# A minibinder against a flavodoxin domain

The binder covers a patch made of two loops, a strand and a short helical stretch on a flavodoxin domain-containing protein from the Terrabacteria group. This surface mixes hydrophobic side chains, basic residues and accessible backbone. All structures and binding outcomes here are computed predictions, and none comes from an experiment.

Target sequence: MSKVTLLYASIHHNNTKKVVDYIKNNLNDEINVLDITKTKYCDLSNSEYIIFASGIYHGSMHQSIVKYINDTDLIDKKIILFYTCGLRYKDYVASLGKKLIKKNAKYIGSCYCRGHDTNGFIKKMGGIGKSHPNEKDCFKVLIKIKKLMKKY

Starting binder, 67 residues: NREELKRRMLEIGDDKGVELDPEDIEVMLRASAVALANGVSMDEILDALRRGELDDLFNRVFKRAFQ

The two are predicted to dock like this:
């Protein structure tokens, strides 16, 4: 039975999917990886850890992730939020983390890495993160996830 | 100047627990140069960073600059 369930949404540039695939292939724990945009049902009964993964859209994680969190009983589940973004100047998941705590989930932390971003003002500056996510990014995320799971 | 803005952005990041890496700083400084050239003050840029509204500020400035 999987100890870890990872639910992801990856829409454009495959930024999130690339890191998720790396985590799937390199996390020693048994992991169940699901595309939340294509999955109506996910049995979390045997999952101790849940990782939600997406890019940043309109200042937050993908709405499918937010909706799933709103609609799902996550009491006592240990939650990690992972996101990819172009320009990381703030904690894009602070609000969602507070929501998880209010729902009595065990929010244990977040992590991020840079992805390819060509939106908004960044487009007029020629884009950012064309060489991201790369293997070094993925490894750093994996290590952070392992540390969070070891500590909590 | 550019060095002063960089230093103050790093201070704000540290205060908010946000690690600003060199690529993020460079993008923010380049976008800030456009904002300054279009009448936005250094204090306005730093206030937007503190409030987590820096991308909104830059989007507005760039939209005006290219209308």
């Amino acid at each position: 039975m999987s100890k870890v369930t990872l639910l992801y949404a990856s829409i454009h540039h495959n930024n999130t999917k690339k890191v998720v695939d790396y985590i799937k292939n390199n996390l020693n724990d048994e992991i169940n990886v699901l595309d939340i945009t294509k999955t109506k049902y996910c049995d979390l009964s045997n999952s101790e850890y849940i990782i939600f993964a997406s890019g940043i859209y309109h200042g937050s994680m993908h709405q499918s992730i937010v909706k799933y969190i709103n609609d799902t009983d996550l009491i006592d589940k240990k939650i990690i939020l992972f996101y990819t973004c172009g320009l990381r100047y703030k904690d894009y998941v602070a609000s969602l983390g507070k929501k998880l705590i209010k729902k009595n989930a065990k929010y244990i932390g977040s992590c991020y890495c840079r992805g390819h971003d060509t939106n908004g003002f960044i487009k007029k500056m020629g884009g950012i993160g064309k060489s991201h996510p790369n293997e070094k990014d993925c490894f750093k995320v994996l290590i952070k996830i392992k540390k969070l799971m070891k500590k909590y | 100047n550019r060095e002063e803005l960089k230093r103050r952005m790093l201070e704000i990041g540290d205060d908010k627990g946000v690690e600003l890496d060199p690529e993020d700083i460079e993008v923010m400084l380049r976008a800030s140069a456009v904002a300054l050239a279009n009448g936005v003050s250094m204090d306005e840029i730093l206030d937007a960073l503190r409030r987590g509204e820096l991308d909104d500020l830059f989007n507005r400035v760039f939209k005006r600059a290219f209308q």

On the target, one loop carries Leu87, Arg88, Tyr89 and Lys90, and a strand supplies Arg114. Phe121, Lys124 and Met125 are helical, with Ile128 and Gly129 in the loop beyond. Substitutions always refer to the binder, and each trial is built on, and compared with, the best design so far.

## The Arg114 patch and the Tyr89 loop

Q: In trial 1, what does E19Y/D24E do?

A: Predicted affinity increases, and both substitutions are carried forward. In binder helix 2, Glu24 keeps Asp24's salt bridge to target Arg114, hydrogen bond to the Arg88 backbone and packing on Leu87. Its other packing shifts from Arg88 to Arg114, while binder Val27 loses contact with Leu87. Binder loop residue 19 grazes target Arg88 before and Tyr112 after. The longer acid may fit better, but neither substitution is tested alone.

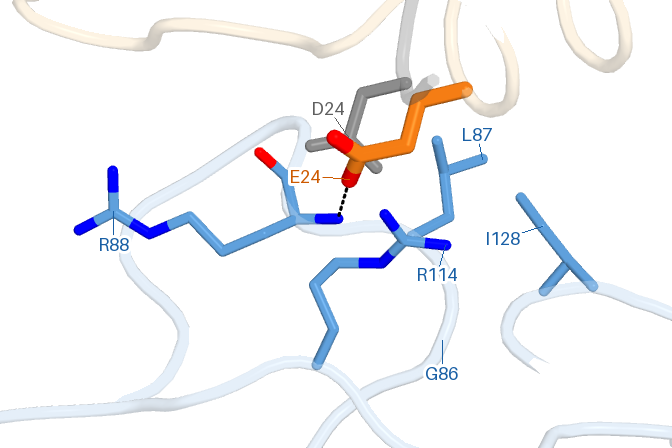
D24E near target Leu87, Arg88 and Arg114, with the old side chain gray, the new one orange and target residues blue. Here and below, any dashes link polar atoms that lie close in one sampled model; the discussion ignores those that don't recur across predictions.

Q: Trial 2 makes R30K/D55P/F66A. How does it fare?

A: Predicted affinity decreases sharply. In binder helix 4, Pro55 still packs on target Tyr89 but loses Asp55's hydrogen bonds to it, plausibly because proline has neither a backbone NH nor a polar side chain. Binder Leu20, Gly52 and Leu54 also lose contacts with that target loop. Lys30 and Ala66 only brush target Met125 and Lys124, which their predecessors packed against, so the blame may be shared.

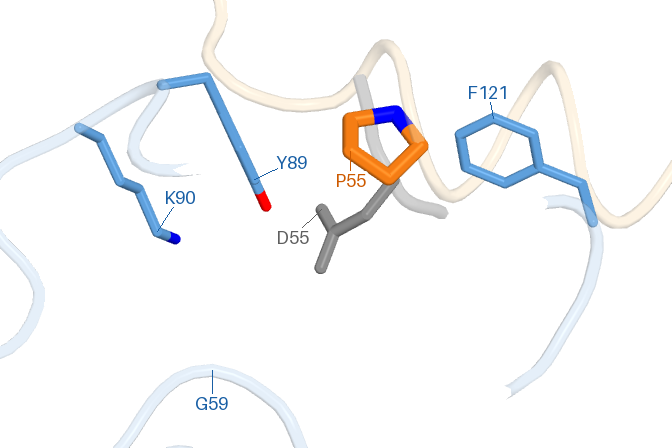
D55P beside target Tyr89, Lys90 and Phe121.

Q: What follows from M9I/G13A/D56E in trial 3?

A: Predicted affinity increases, and this becomes the best design so far. Positions 9 and 13 in binder helix 1 and position 56 in helix 4 have no steady target contact before or after, so contacts do not explain the gain. Alanine and glutamate favor helices more than glycine and aspartate do, which might steady the binder's fold.

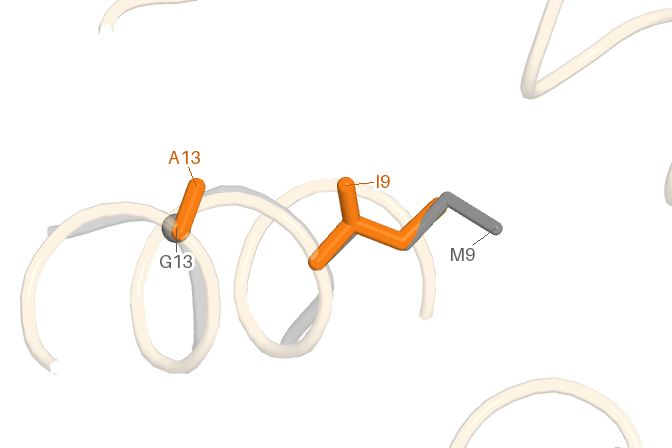
M9I and G13A, with no target residue near enough to draw.

Q: How does the design respond to L20F/E23K/F58H in trial 4?

A: There is a large decrease in predicted affinity, and the binder cannot be placed reliably. Binder Glu23 had formed a salt bridge with target Arg114, packed on Ile128 and hydrogen-bonded to the Gly129 backbone. Lysine there may repel the arginine. The other substitutions alter binder Leu20, which lay against target Tyr89, and Phe58, which lay against Phe121.

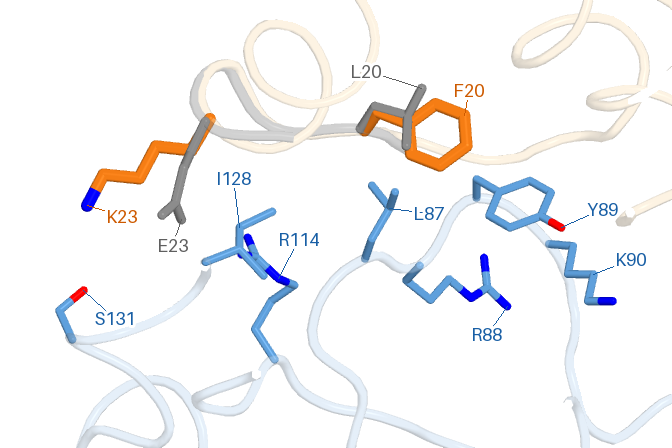
L20F and E23K laid onto the earlier design's pose, near target Tyr89, Arg114 and Ile128.

## The hydrophobic helix and its borders

Q: Trial 5 introduces E3R/V27L. What happens?

A: Predicted affinity is essentially unchanged, and neither substitution is kept. In binder helix 2, Val27 packs on target Ile128, while the larger Leu27 also reaches Phe121, Ile122 and Met125. Binder position 3 has no steady target contact either way. The wider hydrophobic contact brings no evident benefit.

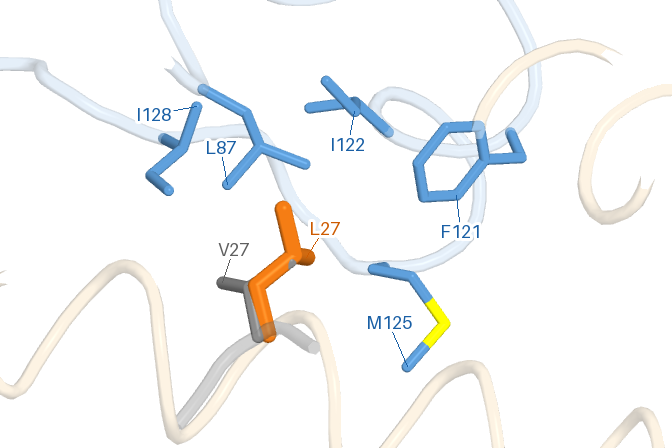
V27L among target Phe121, Ile122, Met125 and Ile128.

Q: What is the effect of E24K/L54E/N59L in trial 6?

A: Predicted affinity decreases steeply, leaving no trustworthy pose. Lys24 puts a positive charge where the binder paired with target Arg114. Glu54 replaces a leucine that packed on target Tyr89, and Leu59 lacks the side-chain amide that probably supplied Asn59's hydrogen bond to the Phe121 backbone. Any of these could be costly.

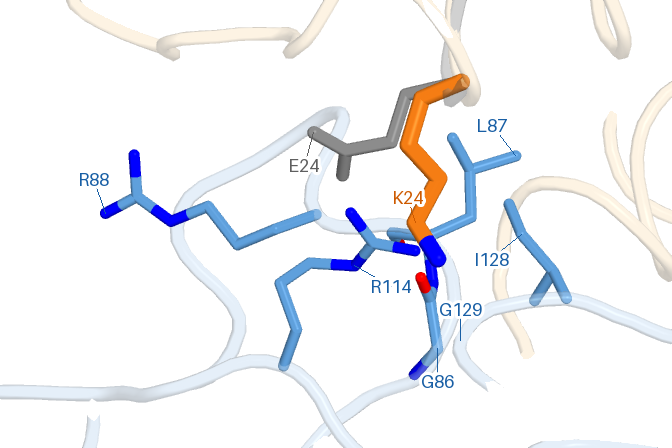
E24K laid onto the earlier design's pose, near target Leu87, Arg88 and Arg114.

Q: Where does K16I/V27L leave the design in trial 7?

A: Predicted affinity holds about level, so the best design so far stays. Position 16 in binder helix 1 only skims target Tyr89 as either residue, and Leu27 again spreads across Phe121, Ile122, Met125 and Ile128. Together with trial 5, this suggests that valine and leucine serve about equally well.

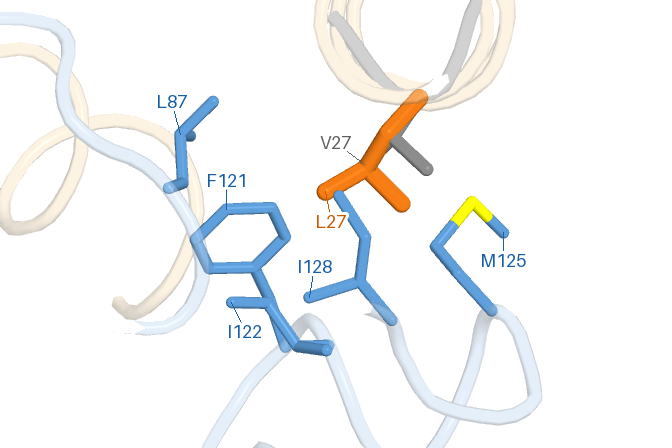
V27L next to target Leu87, Phe121, Met125 and Ile128.

Q: Trial 8 tests E23D/E53D/F66M. What results?

A: A large decrease in predicted affinity follows. The binder's shorter Asp23 keeps the salt bridge to target Arg114 but no longer reaches Ile128 or Gly129. Binder Glu24 loses its own bridge to Arg114, although it gains packing on Ile128 and binder Tyr19 gains a backbone hydrogen bond to Arg88. In helix 4, residue 53 still just grazes target Tyr89, and Met66 still packs on Lys124. Reach may therefore matter as well as charge at position 23.

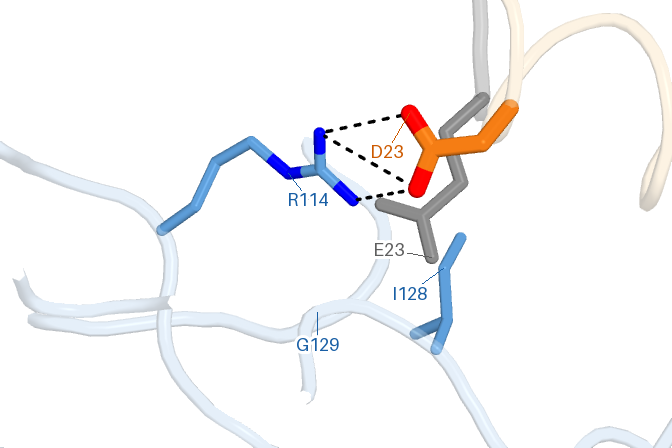
E23D beside target Arg114, Ile128 and Gly129.

Q: What comes of E23F/M28I in trial 9?

A: Predicted affinity decreases greatly. Binder Phe23 packs on target Ile128, but its ring cannot replace the salt bridge to Arg114 or the hydrogen bond to Gly129. Ile28 packs on target Leu87 as Met28 did. Elsewhere in helix 2, Val27 moves from target Ile128 to Leu87, and Ala31 gains Met125. The lost polar contacts are the likeliest cause.

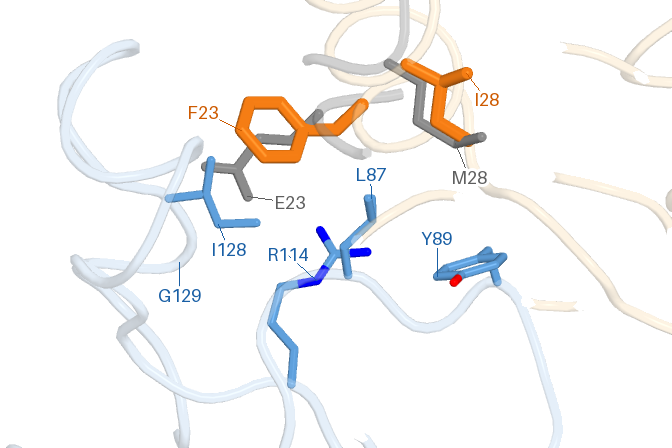
E23F and M28I near target Leu87, Arg114, Ile128 and Gly129.

Q: How does L49F/N59D compare in trial 10?

A: Predicted affinity shows little change, and the pair is not adopted. In binder helix 3, Phe49 packs on target Tyr89 as leucine did. Asp59, similar in shape to asparagine, keeps the hydrogen bond to the target's Phe121 backbone but loses the packing there. Both positions seem to have some latitude.

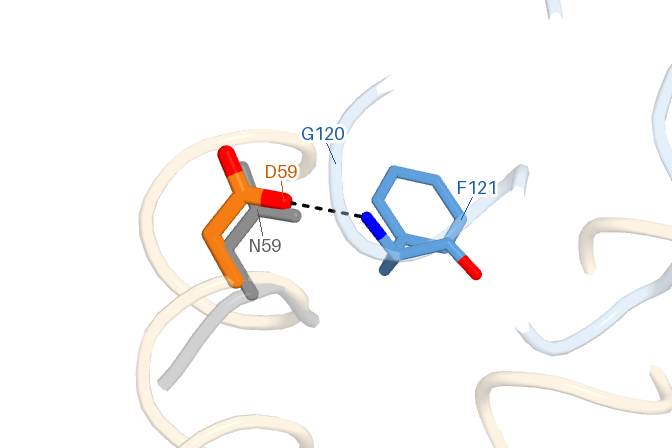
N59D beside target Gly120 and Phe121.

## The groove between Leu87 and Arg114, and the outer contacts

Q: Trial 11 brings E24L/G52N/L54F. What is the outcome?

A: Predicted affinity decreases by a wide margin. Binder Leu24 packs on target Leu87 and Ile128 but gives up the Arg114 salt bridge and the Arg88 backbone hydrogen bond. Binder Asn52 and Phe54 preserve their predecessors' contacts with the Tyr89 loop, and Asn52 adds packing on target Lys90. That points to the missing carboxylate, though replacing a loop glycine could also strain the binder.

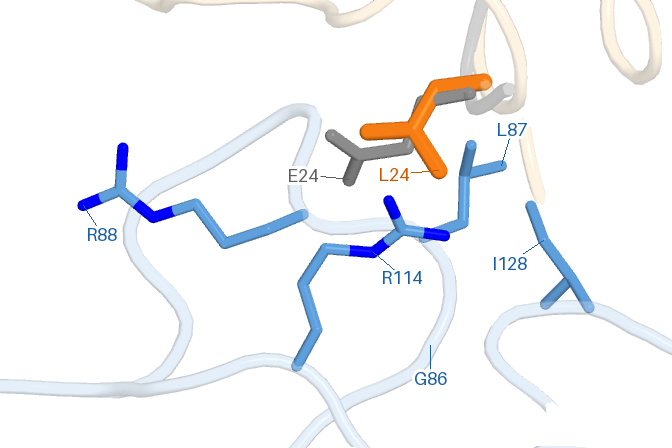
E24L among target Leu87, Arg88, Arg114 and Ile128.

Q: What does E24Y/F58M/N59G do in trial 12?

A: Predicted affinity decreases heavily, and the modelled pose is too uncertain to read. Binder Tyr24 is bulky and has no charge to pair with target Arg114. Met58 and Gly59 replace side chains that both rested on target Phe121, so separate parts of the interface may weaken together.

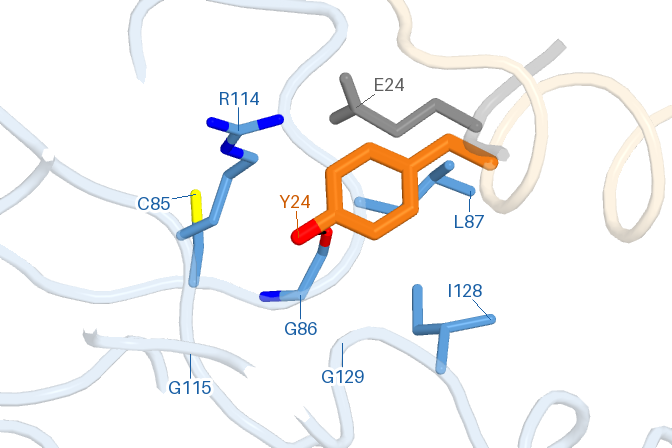
E24Y near target Gly86, Leu87, Arg114 and Ile128.

Q: In trial 13, how does L20Y/E24R perform?

A: The decrease in predicted affinity is large, with no dependable placement. Binder Arg24 would face the like charge of target Arg114, where glutamate formed a salt bridge. Tyr20 also puts a larger, more polar group in the binder loop that packed on target Tyr89. Repulsion is plausible but not isolated.

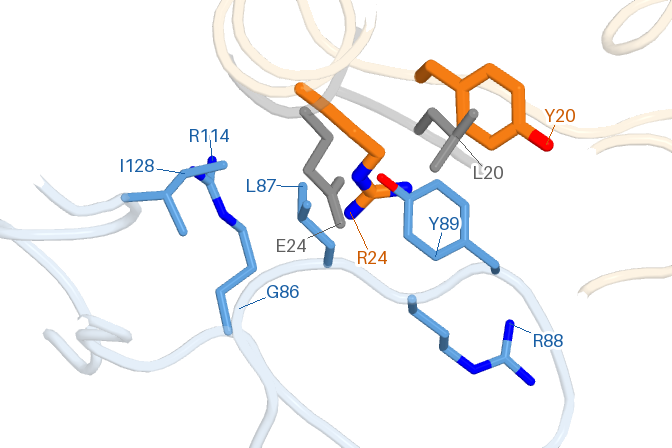
E24R and L20Y near target Leu87, Arg88, Tyr89 and Arg114.

Q: Trial 14 combines L20M/R30S/N59D. What happens?

A: Predicted affinity decreases sharply, and no credible pose emerges. Since N59D is tolerated in trial 10, suspicion falls mainly on the other substitutions. Flexible Met20 may fit target Tyr89 less well than leucine, and Ser30 is probably too short to lie along target Met125 as Arg30 did.

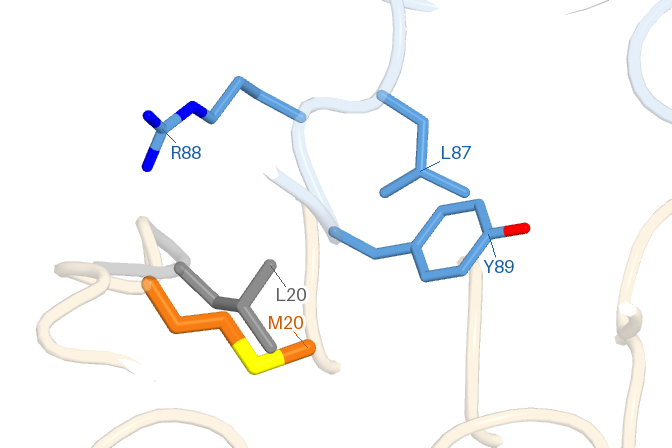
L20M laid onto the earlier design's pose, beside target Leu87, Arg88 and Tyr89.

Q: What is the result of E23R/E53L/F66I in trial 15?

A: Predicted affinity decreases drastically, and the binder's position is unresolved. Arg23, like lysine earlier, reverses a charge facing target Arg114. Binder Glu53 had hardly any contact with target Tyr89, while Ile66 removes a ring that packed on Lys124. The charge reversal is the leading suspect.

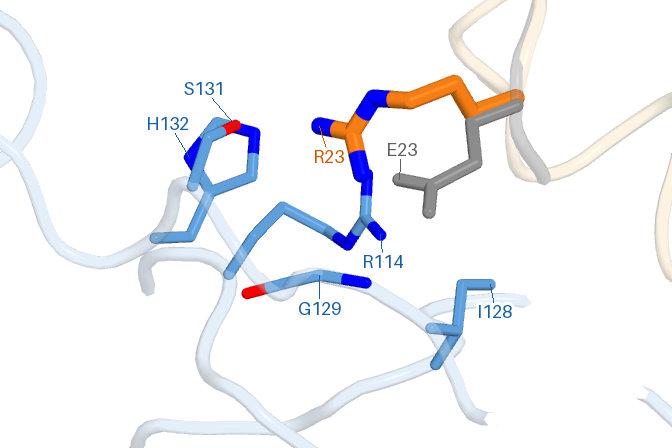
E23R laid onto the earlier design's pose, near target Arg114, Ile128 and Gly129.

Q: How does E24W/F62M/F66Y turn out in trial 16?

A: Predicted affinity undergoes a large decrease. Binder Trp24 packs on target Gly86, Leu87, Arg114 and Ile128 and hydrogen-bonds to the Gly86 backbone, but the salt bridge and the Arg88 hydrogen bond are gone. In helix 4, Met62 keeps Phe62's contacts with target Phe121, Lys124 and Met125, and Tyr66 stays on Lys124. Binder Val27 gains Met125. Extra packing apparently cannot replace the acid, though the helix 4 substitutions may contribute.

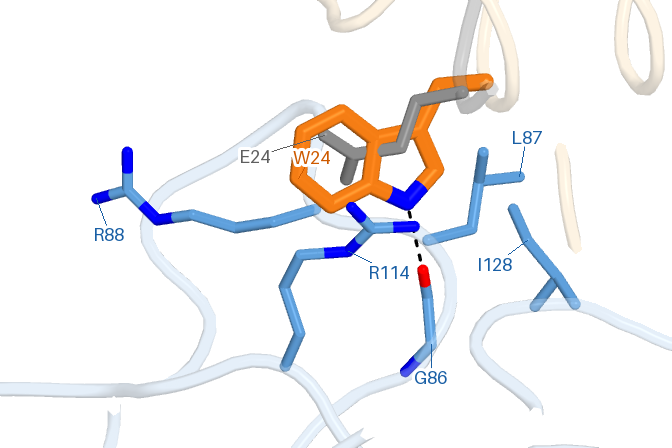
E24W among target Gly86, Leu87, Arg88, Arg114 and Ile128.

## The whole interface

The best design overall comes from trial 3 and carries M9I/G13A/E19Y/D24E/D56E. Its predicted affinity is far higher than that of the starting binder, and its interface is modelled with confidence.

Final sequence: NREELKRRILEIADDKGVYLDPEEIEVMLRASAVALANGVSMDEILDALRRGELDELFNRVFKRAFQ

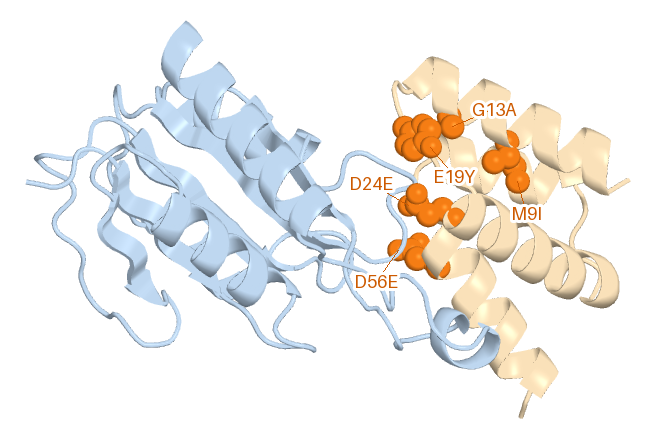
The final complex, with the target pale blue, the binder pale orange and side chains that differ from the start as orange spheres.

The predictions favor an acidic cluster of binder Asp21, Glu23 and Glu24 around target Arg114. Glutamate at 23 also reaches target Ile128 and Gly129, and at 24 it reaches Leu87 and the Arg88 backbone. Every variant that replaces either glutamate has much lower predicted affinity, although each carries other substitutions too.

At target Tyr89, the favored design offers hydrophobic packing from binder Val18, Leu20, Leu49 and Leu54, with hydrogen bonds from Asp55 and the backbones of Gly52 and Leu54. Binder Val27 and Met28 cover target Ile128 and Leu87. Against the target helix, it uses small Ala31, the long side chain of Arg30, polar Asn59 and the rings of Phe58, Phe62 and Phe66. Leu27, Phe49 and Asp59 appear tolerated, without predicted gain.

The predictions argue against basic or hydrophobic residues at binder positions 23 and 24 and, more tentatively, against aspartate at 23, proline at 55 and replacing Leu20, Arg30 or the helix 4 phenylalanines. They favor keeping the acids paired with target Arg114 over trading them for additional packing.